# A minibinder against Aerococcus cysteine desulfurase

The target was a protein annotated as a cysteine desulfurase from Aerococcus, possibly a single domain of it.

Target sequence: MAFKEKEQLKGSQKTYQVHPNCKAYTLRDYGFTSTKVGNYQIEIPIRPEFQASHYLLLKVQIDKSVDKLQMNVTNKTGLKAVNVYQNSDMADLAKRLEEILADLVENQVLAINED

Starting binder, 71 residues: SDEVAREFRDMIERIEERDDVEGARRVLRELREYARSSFRLFALYWRLQKYLRRLERERRRSRGGRGRRRR

Modelled complex:
Amino acid sequence: MAFKEKEQLKGSQKTYQVHPNCKAYTLRDYGFTSTKVGNYQIEIPIRPEFQASHYLLLKVQIDKSVDKLQMNVTNKTGLKAVNVYQNSDMADLAKRLEEILADLVENQVLAINED
Amino acid sequence: SDEVAREFRDMIERIEERDDVEGARRVLRELREYARSSFRLFALYWRLQKYLRRLERERRRSRGGRGRRRR
């Protein structure tokens, strides 16, 4: 639940951090919203196609200093954490999640930590 | 494109500042077509949809509680 310098989704082999070039305007331009305490957040559906009724949510939160982050994957209500990598039945959702994370890296929101 | 996403983000911000329910519905309809091709645009579509559902829920609660002092 706490903001961290490096974040790893459940079941993932990749660790992420806030991109070194990321600023508040970077987050706003990507579609993040501000919270009352000044943090930033976005929710991005993970679905195999636009009209699919089976989907998950990626939630990314970044602190007000644009320095630390928290990420998780949940069910569509946001109440239950999901390990999208746990079994092959979710392989298409895991692939979609990887594409979303790559887009966040391409847009200088996130950077992959090279451990 | 980045320009399209920025335009929709700006419209959504104005909608949210003004609680513009009718504007939200119009933009959501238009944005639906763009959201099929882009993660970023789909995230904006989702944000606006959640905003509209939340605002409609809040208005139902407010109307239920507003019976006490109206002229």

The site on the target combined helical residues (including R28, D29, Y30, I100 and D103), strand residues (T33, I42 to P45, and L57) and loop residues such as F50 and Y55.

All structures and binding effects here were computed predictions, not laboratory measurements. Each candidate introduced one or two swaps into the working design, the best binder up to that point.

## F39->K

With F39->K, predicted affinity fell. Binder F39, on helix 3, had rested against target R96, E99, I100 and D103, whereas the lysine candidate could not be placed reliably. Despite the nearby acids, the patch around I100 probably needed a nonpolar partner.

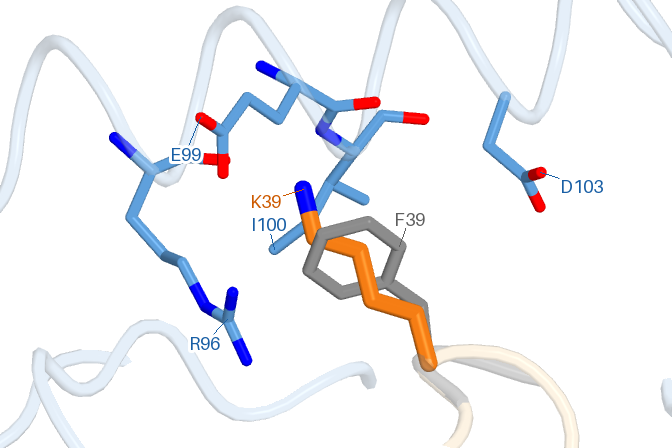
F39->K laid onto the earlier pose, with the old side chain gray, the new one orange and target R96, E99, I100 and D103 blue. The close-ups each come from a single predicted structure, whose polar contacts are dashed; the text counts only contacts that most of the models share.

## F42->L

In this binder, F42->L boosted predicted binding. On helix 3, phenylalanine had touched target P45, R47 and F50, and leucine kept only P45 and F50. The contacts alone did not explain the gain. This candidate became the working design.

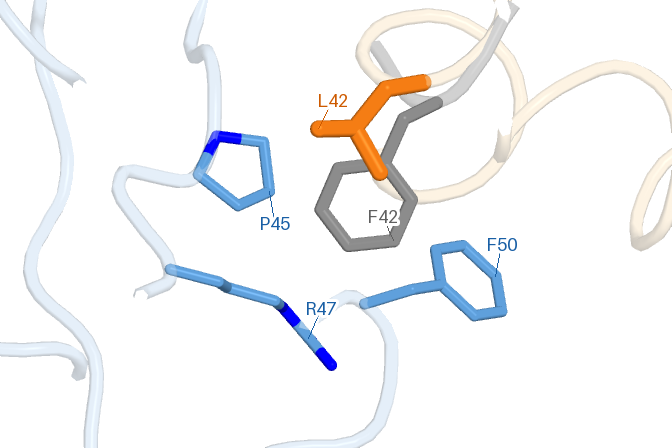
F42->L beside target P45, R47 and F50.

## R32->E

When R32->E was modelled, the candidate performed like the working design, which was retained. This helix 2 position stayed against target F50 and added a hydrogen bond to Q51. Binder D10 and E13 lost their salt bridges to target R28, possibly cancelling any benefit.

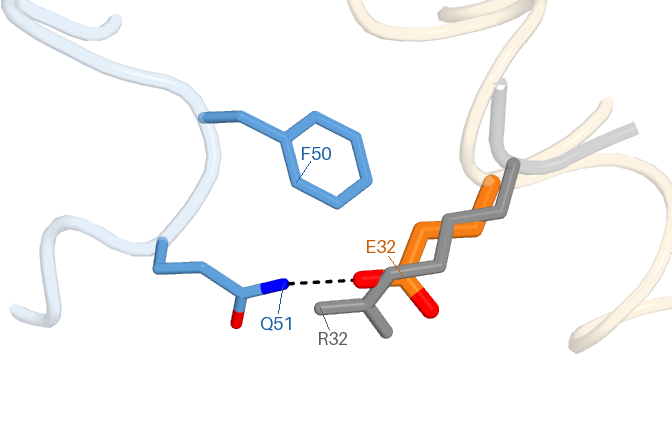
R32->E with target F50 and Q51.

## R40->V

With R40->V, computed affinity dropped sharply. Binder R40, on helix 3, had hydrogen-bonded to the backbone of target D29 and leaned on Y30. Valine's short side chain cannot donate such a bond, which may explain why no dependable binding pose emerged.

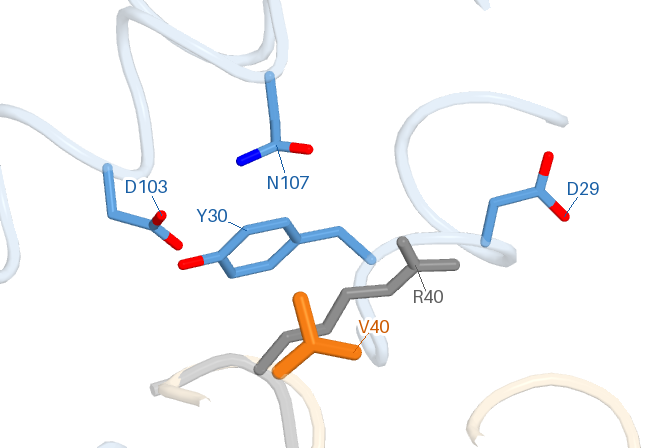
R40->V near target D29, Y30, D103 and N107.

## R36->K + W46->Y

Together, R36->K + W46->Y strengthened predicted binding, and both were carried forward. Lysine preserved the contact from helix 2 to target F50. On helix 3, tyrosine covered target E43, P45, Y55 and L57 as tryptophan had, though without the hydrogen bond to E43. The contacts showed no clear source for the gain, and neither swap could be credited alone.

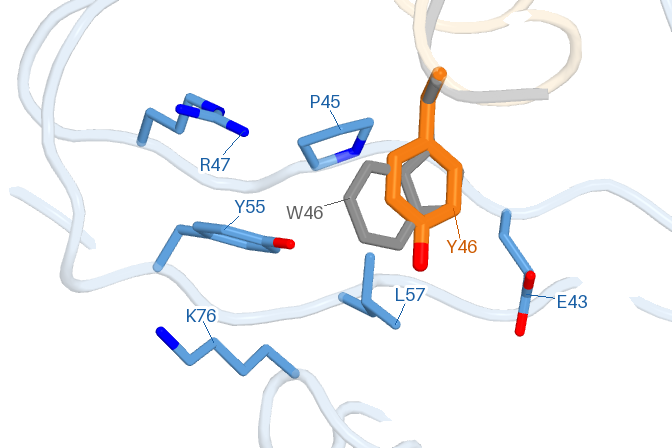
W46->Y among target E43, P45, R47, Y55, L57 and K76.

## R6->Y + R32->M

The candidate with R6->Y + R32->M was predicted to perform like the working design and was set aside. On helix 1, tyrosine lay against target D29, which arginine had only grazed. Methionine took over the existing contact with target F50.

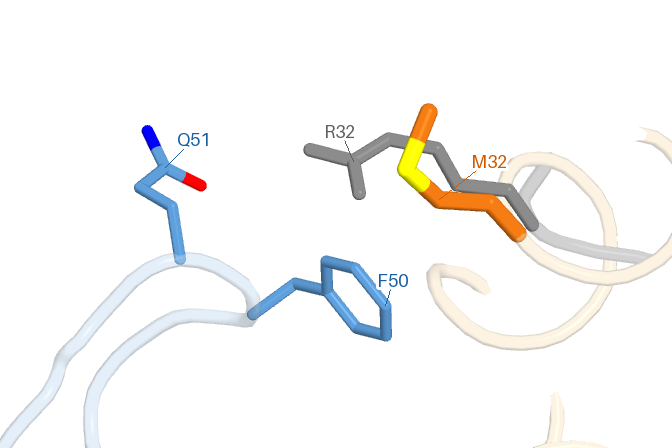
R32->M beside target F50 and Q51.

## F39->V + Y45->H

With F39->V + Y45->H, predicted affinity rose, and both helix 3 swaps were kept. Valine gave up target R96 and E99, held I100 and D103, and added I44. Histidine met target F50 as tyrosine had. A compact hydrophobic group may have suited the two isoleucines, but its effect was not isolated.

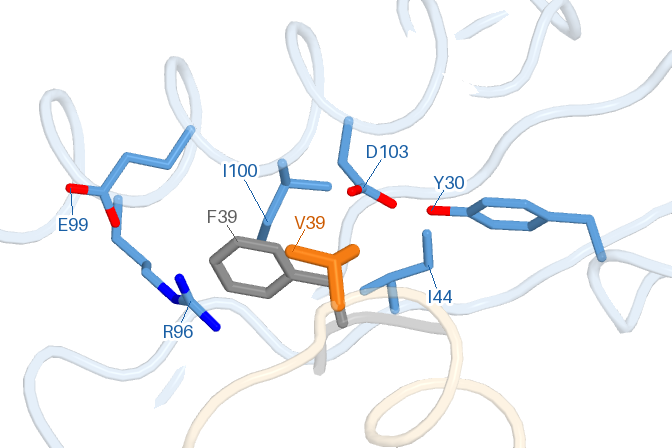
F39->V with target Y30, I44, R96, E99, I100 and D103.

## R9->F + L42->Y

In this binder, R9->F + L42->Y reduced modelled binding. On helix 1, phenylalanine settled against target R28, removing a close pairing of positive charges but also a salt bridge to target D29. Tyrosine kept leucine's contacts with target P45 and F50. Elsewhere, binder V39 lost target I44, while binder R47 gained a hydrogen bond to the backbone of target G31. Either lost contact could have contributed.

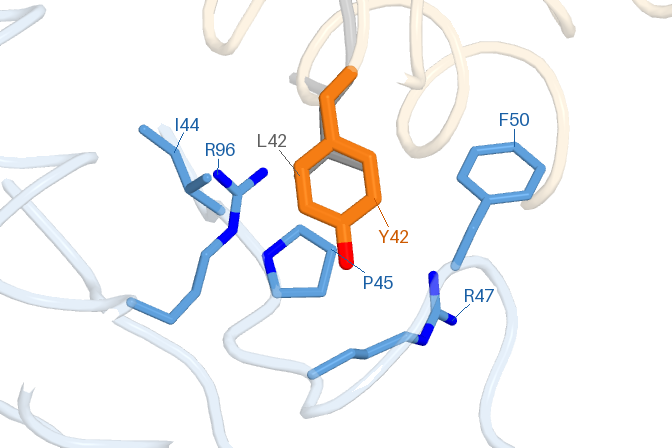
L42->Y near target I44, P45, R47, F50 and R96.

## R40->Q + K50->Y

When R40->Q + K50->Y was modelled, the candidate underperformed the working design. Glutamine kept arginine's contacts with target D29 and Y30 and added a hydrogen bond to the Y30 backbone. Further along helix 3, tyrosine found no stable partner where lysine had paired with target E43. Binder R6 also lost its salt bridge to target D29, so weaker charge pairing was a plausible cause.

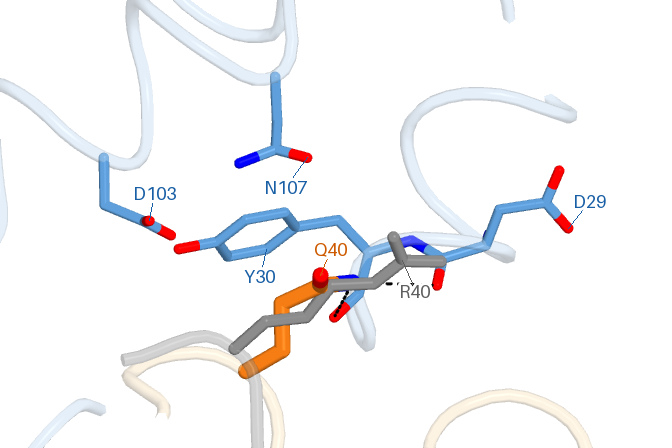
R40->Q with target D29, Y30, D103 and N107.

## A43->E

With A43->E, expected affinity fell steeply, and the binder's placement became uncertain. The alanine on helix 3 had sat against target I42. A larger, charged side chain probably could not be accommodated on that nonpolar surface.

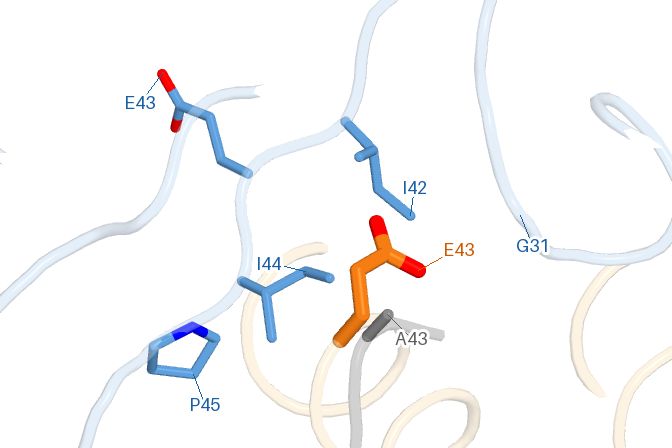
A43->E beside target G31, I42, E43, I44 and P45.

## Y34->P + L42->F

The pair Y34->P + L42->F left predicted binding about the same and was not kept. Neither residue at binder position 34 engaged the target consistently, although proline generally risks disrupting a helix. Restoring phenylalanine at 42 kept target P45 and traded target F50 for target R47. Leucine's earlier advantage was not evident in this combination.

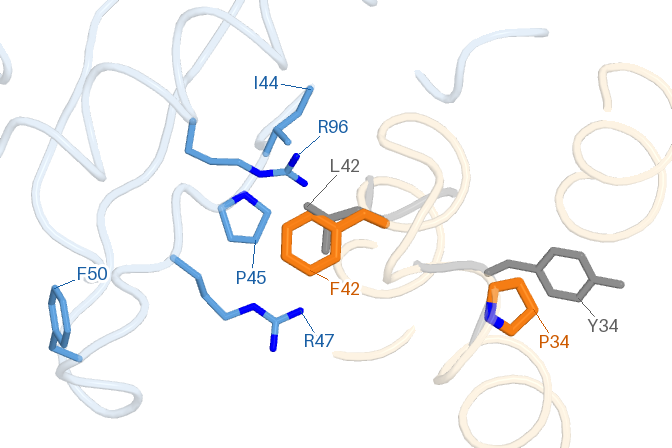
Y34->P + L42->F with target I44, P45, R47, F50 and R96.

## Y46->M

The Y46->M candidate trailed the working design in the predictions. Methionine retained target E43 and P45 but lost L57, and the salt bridge from binder R6 to target D29 disappeared. A broad aromatic ring seemed to cover these strand residues better than a flexible chain.

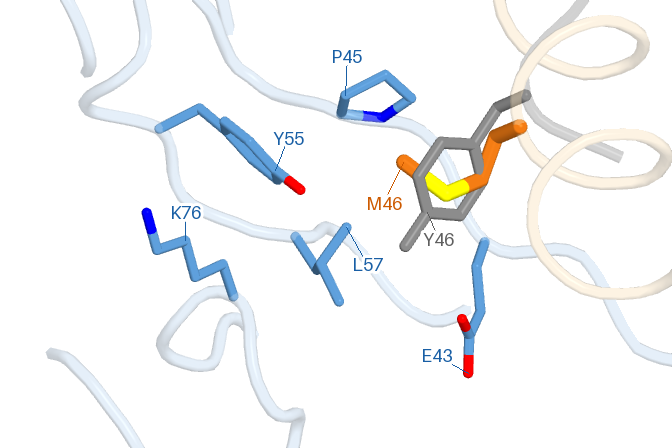
Y46->M among target E43, P45, Y55, L57 and K76.

## R6->Y

With R6->Y alone, computed affinity stayed about where it was, and arginine was retained. A salt bridge to target D29 gave way to packing against the same residue, suggesting that this particular charge pair was dispensable.

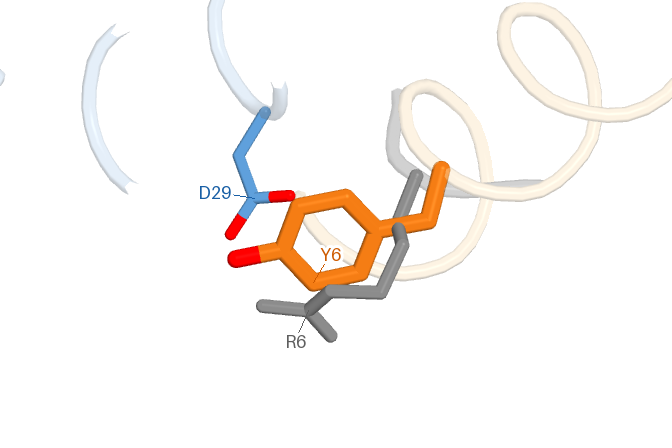
R6->Y next to target D29.

## A43->M + R47->Q

In this binder, A43->M + R47->Q greatly reduced predicted binding. Methionine reached target G31 and I44 as well as I42. Glutamine, also on helix 3, replaced a contact with target T33 by a hydrogen bond to the G31 backbone. Binder V39 lost target I44, and binder R9 exchanged its salt bridge with target D29 for packing and a backbone hydrogen bond. Bulk at 43 may have unsettled the fit, although the swaps were not separated.

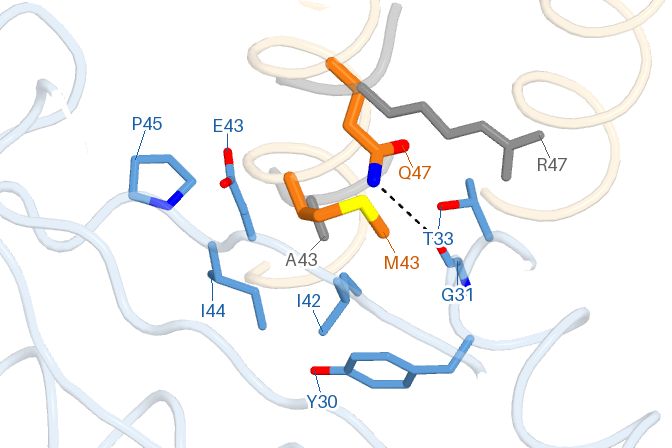
A43->M + R47->Q with target Y30, G31, T33, I42, E43, I44 and P45.

## I12->V

When I12->V was modelled, the candidate outperformed the working design and replaced it. Neither side chain at this helix 1 position made lasting contact with the target. Binder D10 gained a salt bridge to target R28, while binder R6 lost one to target D29. The effect was presumably indirect, perhaps a small shift in how the helix sat.

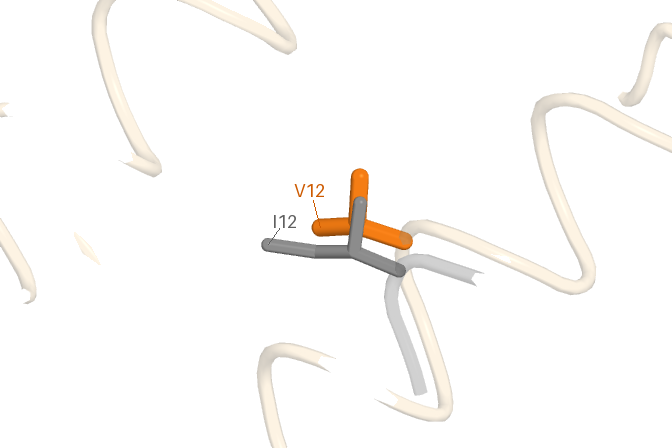
I12->V, with no target residue near enough to draw.

## Y46->V + K50->N

With Y46->V + K50->N, predicted affinity fell a long way. Tyrosine had spanned target E43, P45, Y55 and L57, but valine reached only P45. Asparagine offered nothing stable in place of lysine's salt bridge to target E43, and binder D10 lost its bridge to target R28. Both replacements were probably too short for this surface.

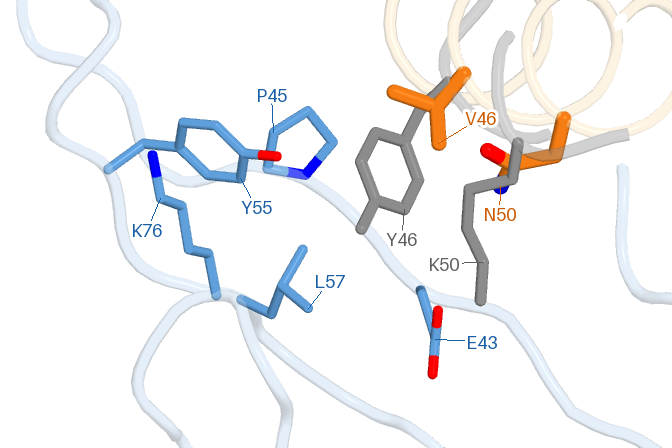
Y46->V + K50->N near target E43, P45, Y55, L57 and K76.

## E13->Y + K36->I

Together, E13->Y + K36->I weakened modelled binding. On helix 1, glutamate had formed a salt bridge with target R28, which tyrosine merely brushed. Binder R9 and D10 also lost their contacts with that arginine. Isoleucine kept lysine's contact with target F50, so the losses around R28 were the likelier, though unproven, cause.

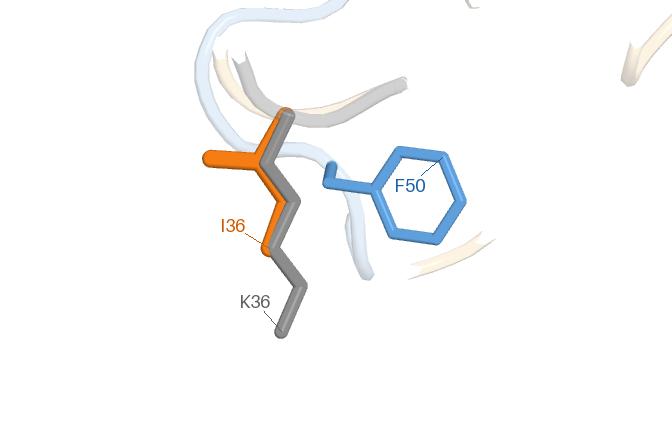
K36->I beside target F50.

## The resulting design

The best design carried I12->V + R36->K + F39->V + F42->L + Y45->H + W46->Y. It was predicted to bind far better than the starting binder, with a confidently modelled interface.

Final sequence: SDEVAREFRDMVERIEERDDVEGARRVLRELREYAKSSVRLLALHYRLQKYLRRLERERRRSRGGRGRRRR

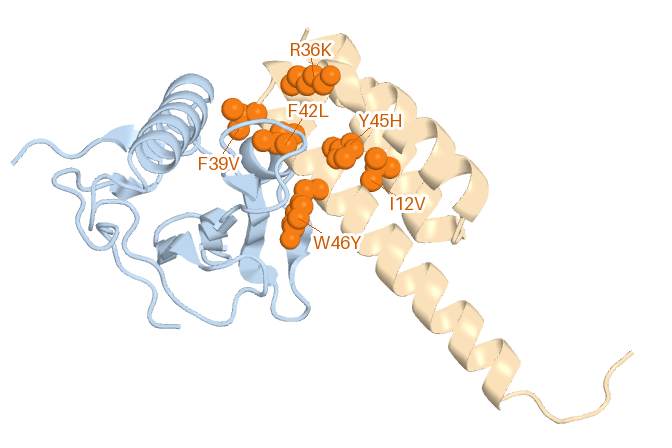
The final complex, with the target pale blue, the binder pale orange and side chains that differ from the start as orange spheres.

## What the predictions favored

Binder helix 3 carried most of the interface. The predictions favored nonpolar residues at 39 and 42, with valine against target I44 and I100 and leucine against target P45. They also favored a small alanine at 43 against target I42, and an aromatic ring at 46 across target E43, P45, Y55 and L57. Around these, binder R40 bonded to the backbone of target D29, binder R47 lay on target T33, and binder K50 paired with target E43.

On helix 1, the favored arrangement matched charges, with binder R9 facing target D29 and binder D10 and E13 facing target R28, while valine at 12 seemed to help indirectly. On helix 2, binder A35 and K36 rested against target F50. Binder positions 6 and 32 tolerated the swaps tried.

The clearest things to avoid were lysine at 39, valine at 40, glutamate at 43 and methionine at 46. Paired swaps also argued, less conclusively, against bulk at 43, a short side chain at 46, and removing the charges at 9, 13 or 50.